Interface mutations in a nanobody designed against a Paenibacillus GNAT family protein

Target, a GNAT family protein from Paenibacillus: MIQAKGRGYGTTTLKLLVHWAFNHKDTHRLWLDVKDYNVRAQHIYEAPGFKLEGTLRDCIRTEGGFESMTIMSMLREEYKGNDSM

Starting nanobody, numbered sequentially along the chain: QVQLQESGGGLVQAGGSLRLSCTTSGLTTDDYILSWFRQAPGEEREFVGAILLSDGYSDYADSVKGRFTISRDNAKNTFYLQMNSLKTEDTAVYYCAANQIRRGFSLDDVDYWGQGTQVTVSS

Predicted starting complex, target first:
Amino acid sequence: MIQAKGRGYGTTTLKLLVHWAFNHKDTHRLWLDVKDYNVRAQHIYEAPGFKLEGTLRDCIRTEGGFESMTIMSMLREEYKGNDSM
Amino acid sequence: QVQLQESGGGLVQAGGSLRLSCTTSGLTTDDYILSWFRQAPGEEREFVGAILLSDGYSDYADSVKGRFTISRDNAKNTFYLQMNSLKTEDTAVYYCAANQIRRGFSLDDVDYWGQGTQVTVSS
Repeated sequence: MIQAKGRGYGTTTLKLLVHWAFNHKDTHRLWLDVKDYNVRAQHIYEAPGFKLEGTLRDCIRTEGGFESMTIMSMLREEYKGNDSM
Repeated sequence: QVQLQESGGGLVQAGGSLRLSCTTSGLTTDDYILSWFRQAPGEEREFVGAILLSDGYSDYADSVKGRFTISRDNAKNTFYLQMNSLKTEDTAVYYCAANQIRRGFSLDDVDYWGQGTQVTVSS
């Protein structure tokens, strides 16, 4: 898998995903998992309004030990259509 | 199984316009984000813009906003990059890309890439 690089891809993909979920599917809750050490991704998700729900401790076994996943979510009533509210 | 093929590249004068096409096959649902990227020699691949296959909602990198537009023709399994007011810094190989919205979807990854088409903008 070739890693996509470039300013704004992750932010744009997130914007389109949120639009897809709340405008095309009758979604009440959209949630994502992210490695707990990936603080940059977590900040990107906070900007459109995703909120932290918790951490799944040591949920992934790796060669060097275990990794945790942070769960973040957005509810339909929190979605503002990117109106900067 | 998913295949993407770009076409429409070429030489164009600065200030001019060019439309690229990406023909798709193997997209079995409309749950895709379709994207354009570009890569200049010696540089990393740069995001240009993206569009939802399902309803055409789109957004773009700041460097091309107002100049580039992505559109789709789902009946022809094709999406386009209309490039206007071209600058020499737009010279690059342009790639189309697809990412399926599904469980395990990654916001930073691309599931499928095309082979690329060269765009050269002369001054």

All structures and binding effects described here came from computation rather than experiment.

1. The first candidate carried D59Y in CDR2, where the binder's Asp59 formed a salt bridge with target Lys15. As modeled, the mutation appeared to impair binding and was not kept. Tyr59 rested against target Thr12 and Lys15, but these neutral contacts probably could not replace the charge pair.

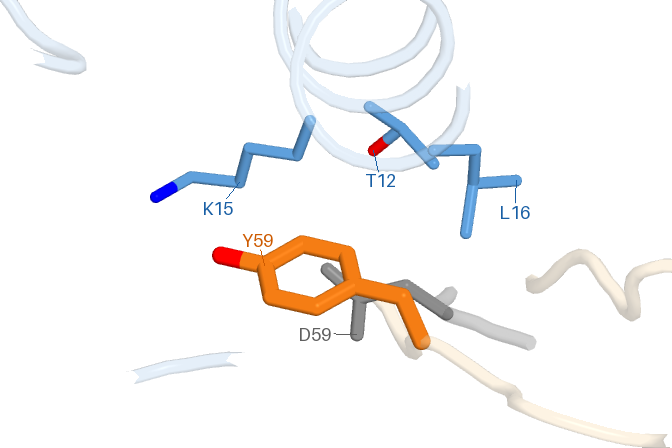
D59Y, with the old side chain in gray, the new one in orange, and target Thr12, Lys15 and Leu16 in blue. These views use one predicted model apiece and draw its polar contacts as dashes; only those that persist from model to model count as bonds in the text.

2. L52I and Y57W altered two CDR2 residues: Leu52 touched target Leu16, His19 and Trp20, and Tyr57 touched target Lys15, Leu16 and His19. With both mutations, the complex was predicted to be far less stable. The binder could not be placed reliably, leaving no contacts to explain the loss.

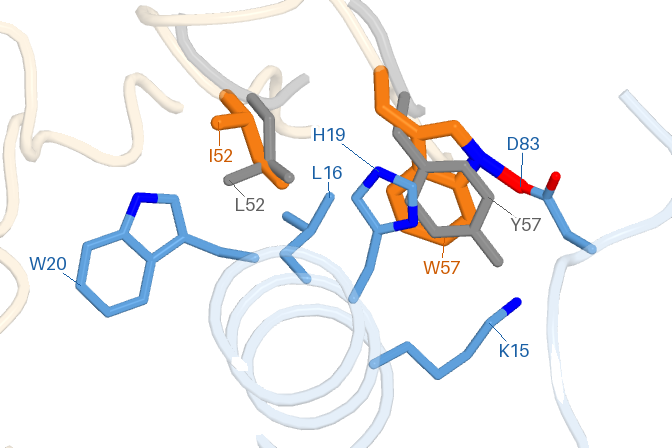
L52I and Y57W beside target Lys15, Leu16, His19 and Trp20.

3. D31R, Y57P and R103G came together. Asp31 in CDR1 lay against target Trp20, Tyr57 covered target Lys15, Leu16 and His19, and Arg103 in CDR3 had no consistent partner. The computed outcome was a loss of engagement. Arg31 still met Trp20 and Gly103 remained free, but Pro57 reached only His19, and binder Asp109 lost its backbone hydrogen bond to target Tyr9. Proline's small surface and constrained backbone may have contributed.

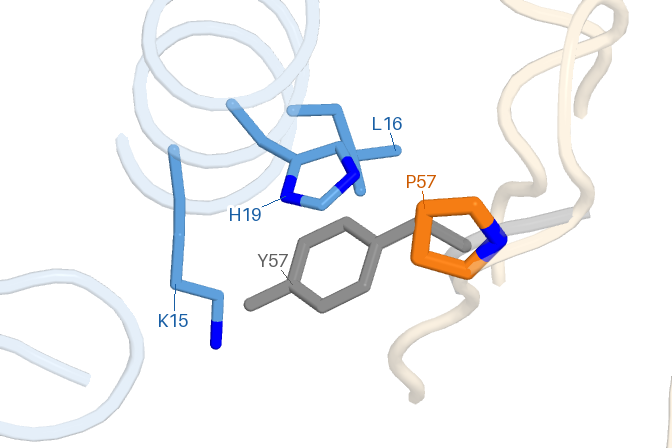
Y57P beside target Lys15, Leu16 and His19.

4. D59M, N99M and F105M replaced the binder's salt bridge partner for target Lys15, an asparagine that grazed target Tyr9, and a ring lying on target Thr13 and Leu17. In the model, they appeared to weaken binding. On the target, Met59 touched Thr12, Lys15 and Leu16, Met99 reached Thr13, and Met105 kept only Leu17. The missing charge or the missing ring could have been responsible.

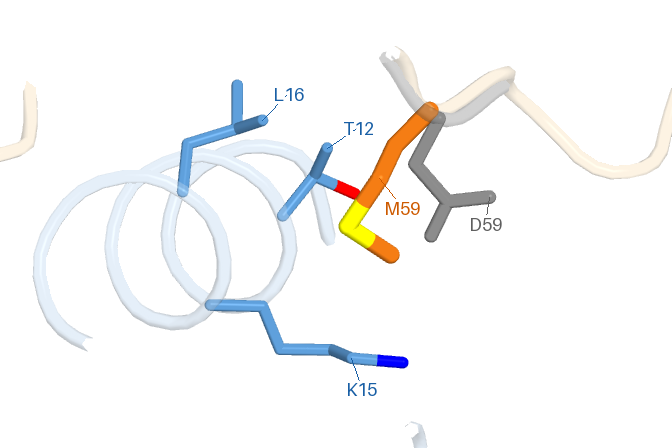
D59M with target Thr12, Lys15 and Leu16.

5. D55E lengthened a CDR2 side chain that hydrogen bonded to target His19 and His24. The complex was expected to be about as stable as before, so the starting design stood. Glu55 bonded only to His19, while binder Leu107 gained a backbone hydrogen bond to target Thr13, perhaps compensating.

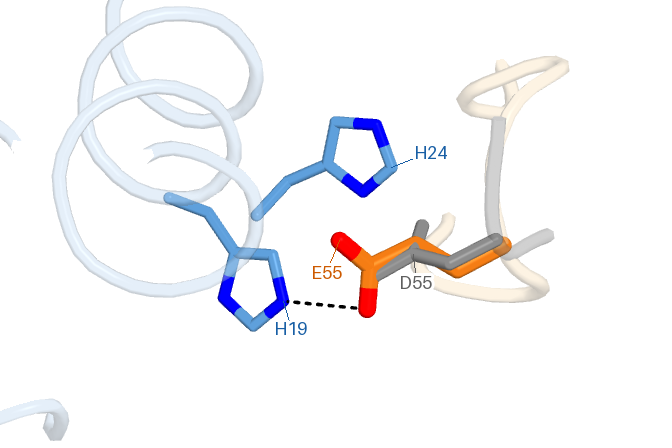
D55E with target His19 and His24.

6. N99Q and V110I enlarged two CDR3 residues near target Tyr9, which Asn99 brushed and Val110 pressed against. The predicted outcome for engagement was essentially no change, and neither was retained. Both new residues lacked steady target contacts, and binder Asp109 lost its hydrogen bond to Tyr9, suggesting that these interactions mattered little.

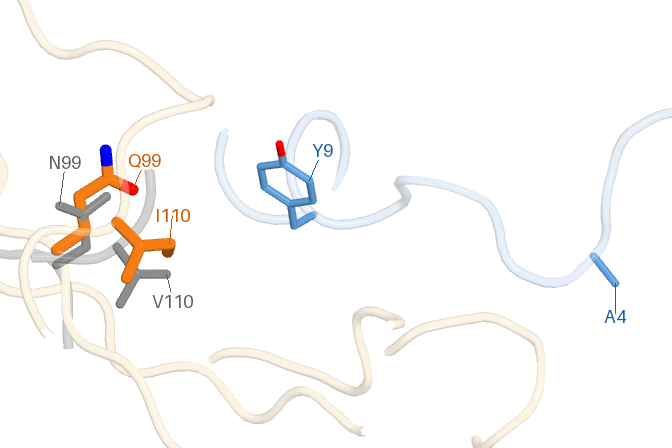
N99Q and V110I with target Ala4 and Tyr9.

7. S54D added a charge in CDR2, where Ser54 touched target His24. As modeled, it appeared to leave binding largely unaffected and was set aside. Asp54 lay against target Trp20 instead, apparently trading one modest contact for another without forming a salt bridge.

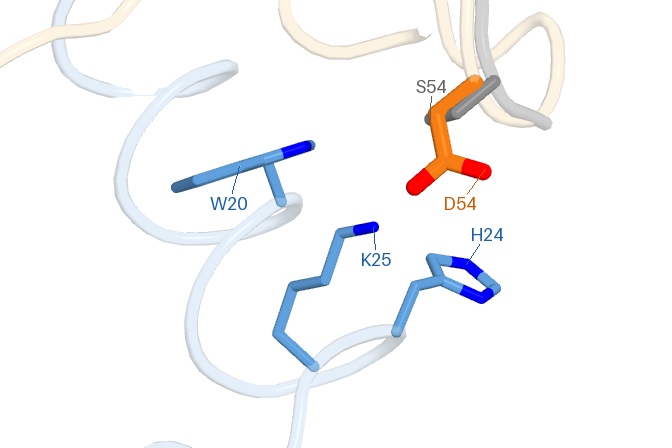
S54D near target Trp20, His24 and Lys25.

8. Y57L, N99R and S106N changed the binder's ring over target Lys15, Leu16 and His19, the asparagine skimming target Tyr9, and a serine without a regular partner. With these mutations, the complex was predicted to be more stable, and this became the best design so far. Leu57 kept Leu16 and His19, Arg99 and Asn106 gained no contacts, and binder Leu107 exchanged target Thr13 and Leu14 for Ala41. These contacts did not clearly explain the gain or single out one mutation.

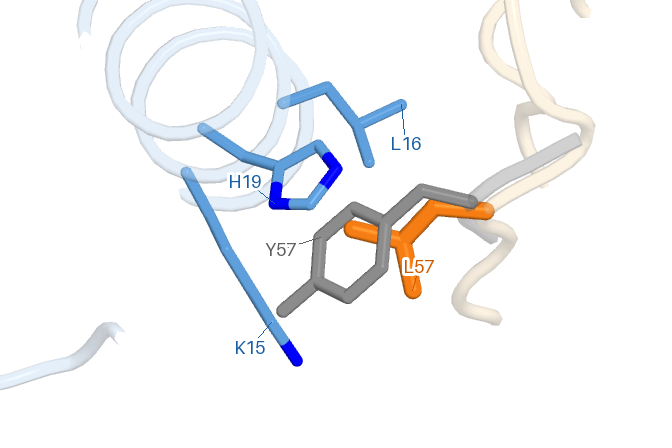
Y57L with target Lys15, Leu16 and His19.

9. F105V and D108R were made in CDR3 of that design. There Phe105 touched target Thr13, Leu14 and Leu17 and made a backbone hydrogen bond to target Tyr45, while Asp108 paired with target Arg40. The computed result was poorer engagement. Val105 had no lasting contact, and Arg108 merely grazed target Tyr9. Valine was probably too short to reach the helix, and arginine could not form a salt bridge with another arginine; either may have mattered.

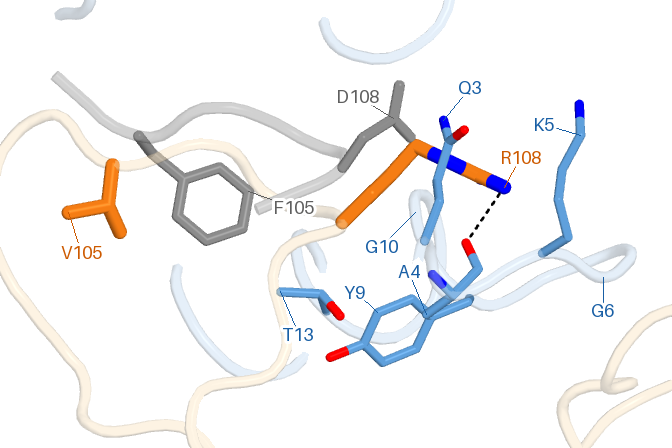
F105V and D108R with target Tyr9, Gly10, Thr13 and nearby loop residues.

10. I33V trimmed one carbon from a CDR1 residue resting on target Thr13 and Leu16. In the model, it appeared to impair binding. Val33 retained only Leu16, suggesting that isoleucine's length was needed to span neighboring turns of the helix.

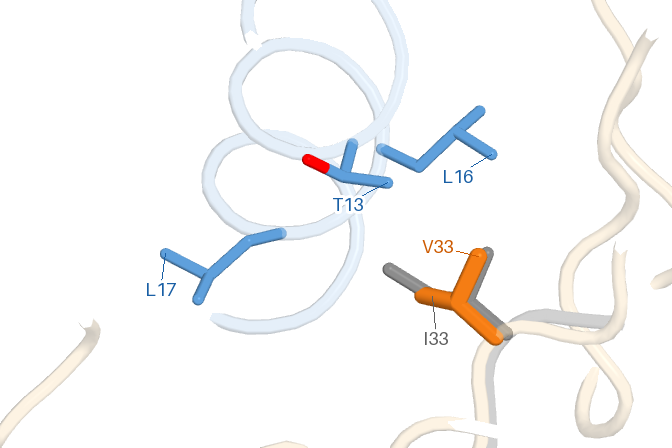
I33V beside target Thr13, Leu16 and Leu17.

11. L52M, D55G and L107F were combined. In the best design so far, Leu52 touched target Trp20, Asp55 hydrogen bonded to target His19, and Leu107 sat among target Gly10, Ala41, Ile44 and Tyr45. The resulting complex was expected to be much less stable. Met52 added target Leu16 and Phe107 swapped Ala41 for target Leu14, while Gly55 lost the hydrogen bond. That loss or a poorer hydrophobic fit could have contributed.

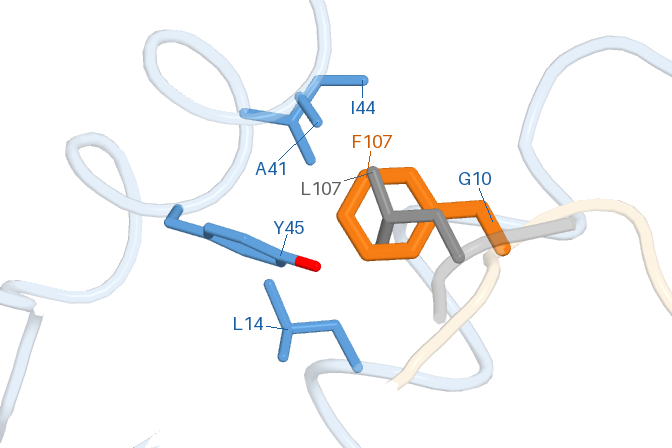
L107F among target Gly10, Leu14, Ala41, Ile44 and Tyr45.

12. L52F and S54Q enlarged binder Leu52, which lay on target Trp20, and Ser54, which skimmed target Trp20 and His24. The predicted outcome was a large loss of engagement. Yet Phe52 touched target Leu16, His19 and Trp20, and Gln54 hydrogen bonded to His24, so their contacts did not account for it.

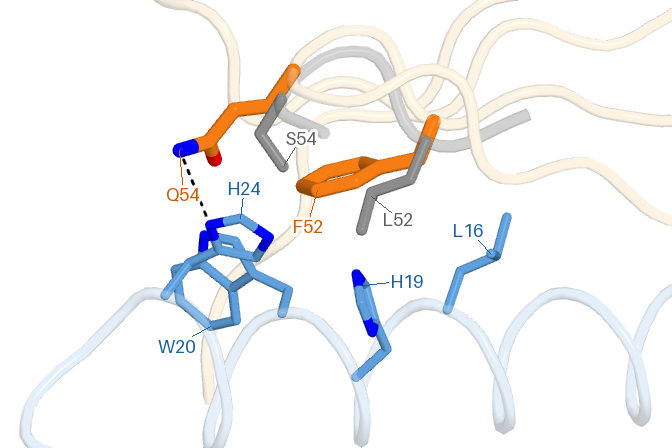
L52F and S54Q with target Leu16, His19, Trp20 and His24.

13. L57F and F105W enlarged binder Leu57, on target Leu16 and His19, and Phe105, on target Thr13, Leu14 and Leu17. As modeled, the pair appeared to enhance binding and was carried forward. Phe57 regained target Lys15, while Trp105 kept Thr13 and Leu17 and reached Leu32 in a target strand, giving up Leu14 and the backbone bond to target Tyr45. Broader aromatic surfaces plausibly covered the target better, though neither mutation was tested alone.

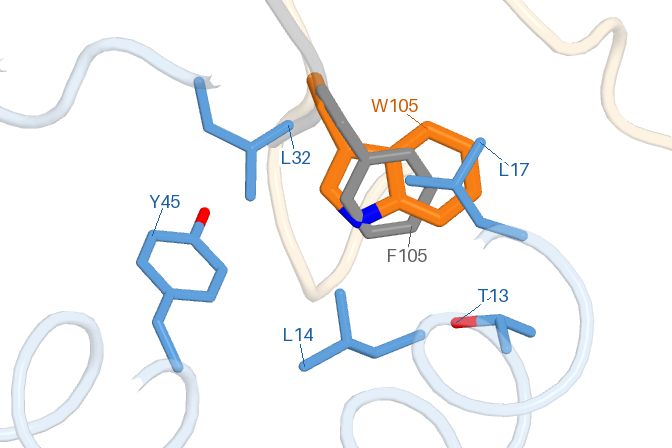
F105W with target Thr13, Leu14, Leu17, Leu32 and Tyr45.

14. L52V and I101T shortened binder Leu52, now touching target Leu16, His19 and Trp20, and binder Ile101, also on Trp20. With both, the complex was predicted to be far less stable. Val52 lost His19, although Thr101 added target Leu17. Less nonpolar bulk around Trp20 was a possible cause.

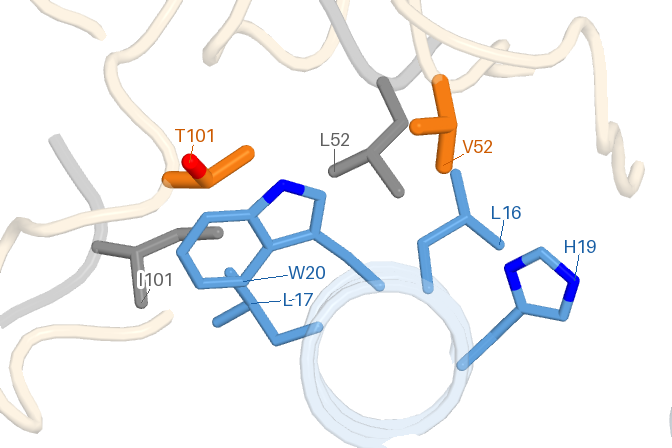
L52V and I101T beside target Leu16, Leu17, His19 and Trp20.

15. S54I replaced the CDR2 serine that lightly touched target Trp20 and His24. The computed outcome for engagement was an improvement, giving a new best design so far. Ile54 settled against His24, and binder Asp31 gained a hydrogen bond to Trp20 and a salt bridge with target Lys25. A branched nonpolar side chain may have suited the histidine ring and helped seat the neighboring CDR1.

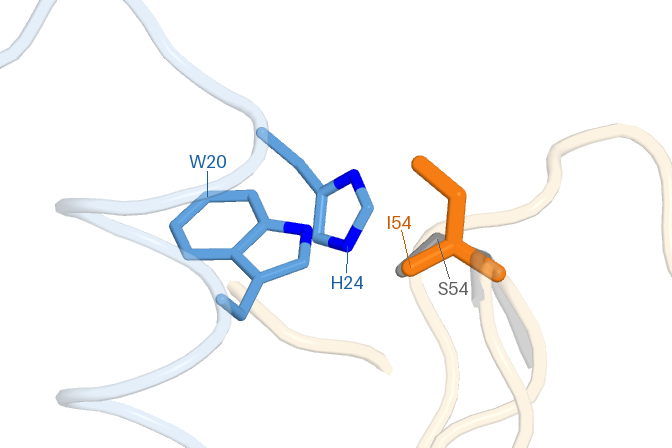
S54I with target Trp20 and His24.

16. D31S, L52F and F57L altered binder Asp31, bonded to target Trp20 and Lys25, and the two CDR2 residues sharing target Leu16 and His19. In the model, they appeared to impair binding severely. No dependable arrangement of the complex emerged, so the cause remained unresolved.

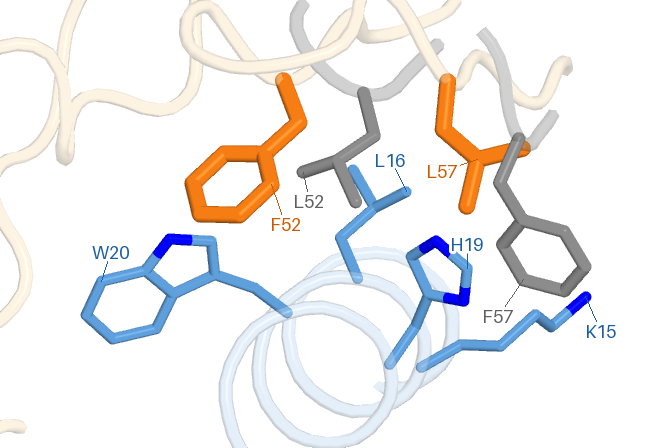
L52F and F57L near target Lys15, Leu16, His19 and Trp20.

17. D31R, F57P and D109F changed the same aspartate, the binder's ring over target Lys15, Leu16 and His19, and the CDR3 residue with a backbone bond to target Tyr9. The complex was expected to be less stable, and the mutations were dropped. Phe109 preserved that bond, but Arg31 lost the hydrogen bond to target Trp20 and the salt bridge with target Lys25, and Pro57 exchanged Lys15 for target Met85. The charge reversal and the proline were both plausible causes.

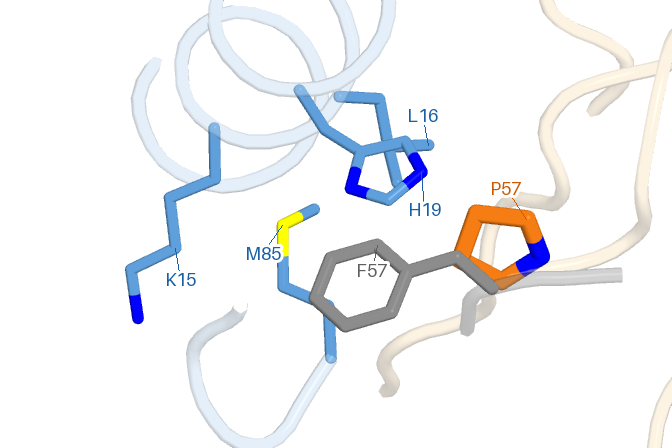
F57P with target Lys15, Leu16, His19 and Met85.

Candidate 15 was the best overall, carrying S54I, Y57F, N99R, F105W and S106N relative to the start. It was predicted to bind far better than the starting nanobody, with moderate confidence in the modeled interface.

Final sequence: QVQLQESGGGLVQAGGSLRLSCTTSGLTTDDYILSWFRQAPGEEREFVGAILLIDGFSDYADSVKGRFTISRDNAKNTFYLQMNSLKTEDTAVYYCAARQIRRGWNLDDVDYWGQGTQVTVSS

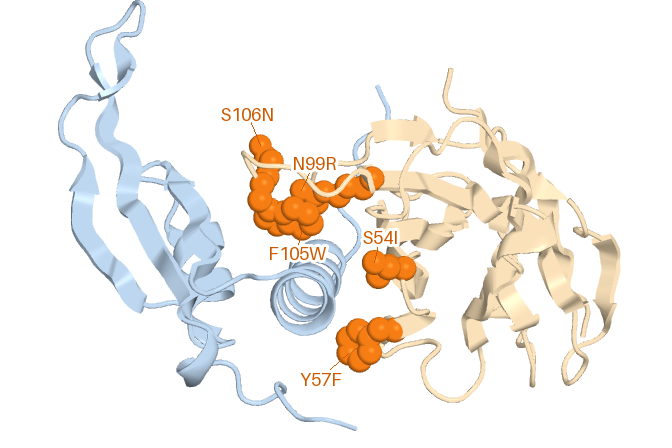
The final complex, with the target in pale blue, the binder in pale orange and side chains differing from the start as orange spheres.

The predictions favored hydrophobic cover of the target's helical face around Thr13, Leu16, Leu17 and Trp20, supplied by binder Ile33, Leu52, Ile101 and aromatic rings at 57 and 105. Isoleucine at 54, against target His24, outperformed serine. Binder Leu107 occupied the patch around target Ile44 and Tyr45, while framework Phe37 and Phe47, never mutated, lay against target Tyr9. Binder aspartates supplied the main polar contacts: Asp31 with target Trp20 and Lys25, Asp55 with His19 and His24, Asp59 with Lys15, and Asp108 with Arg40.

The predictions argued most directly against shortening binder Ile33 or replacing Asp59 with a neutral residue. Every candidate that replaced Leu52 fared far worse, and those with proline at 57 or arginine at 31 or 108 also lost ground, although each of these mutations was tested only alongside others.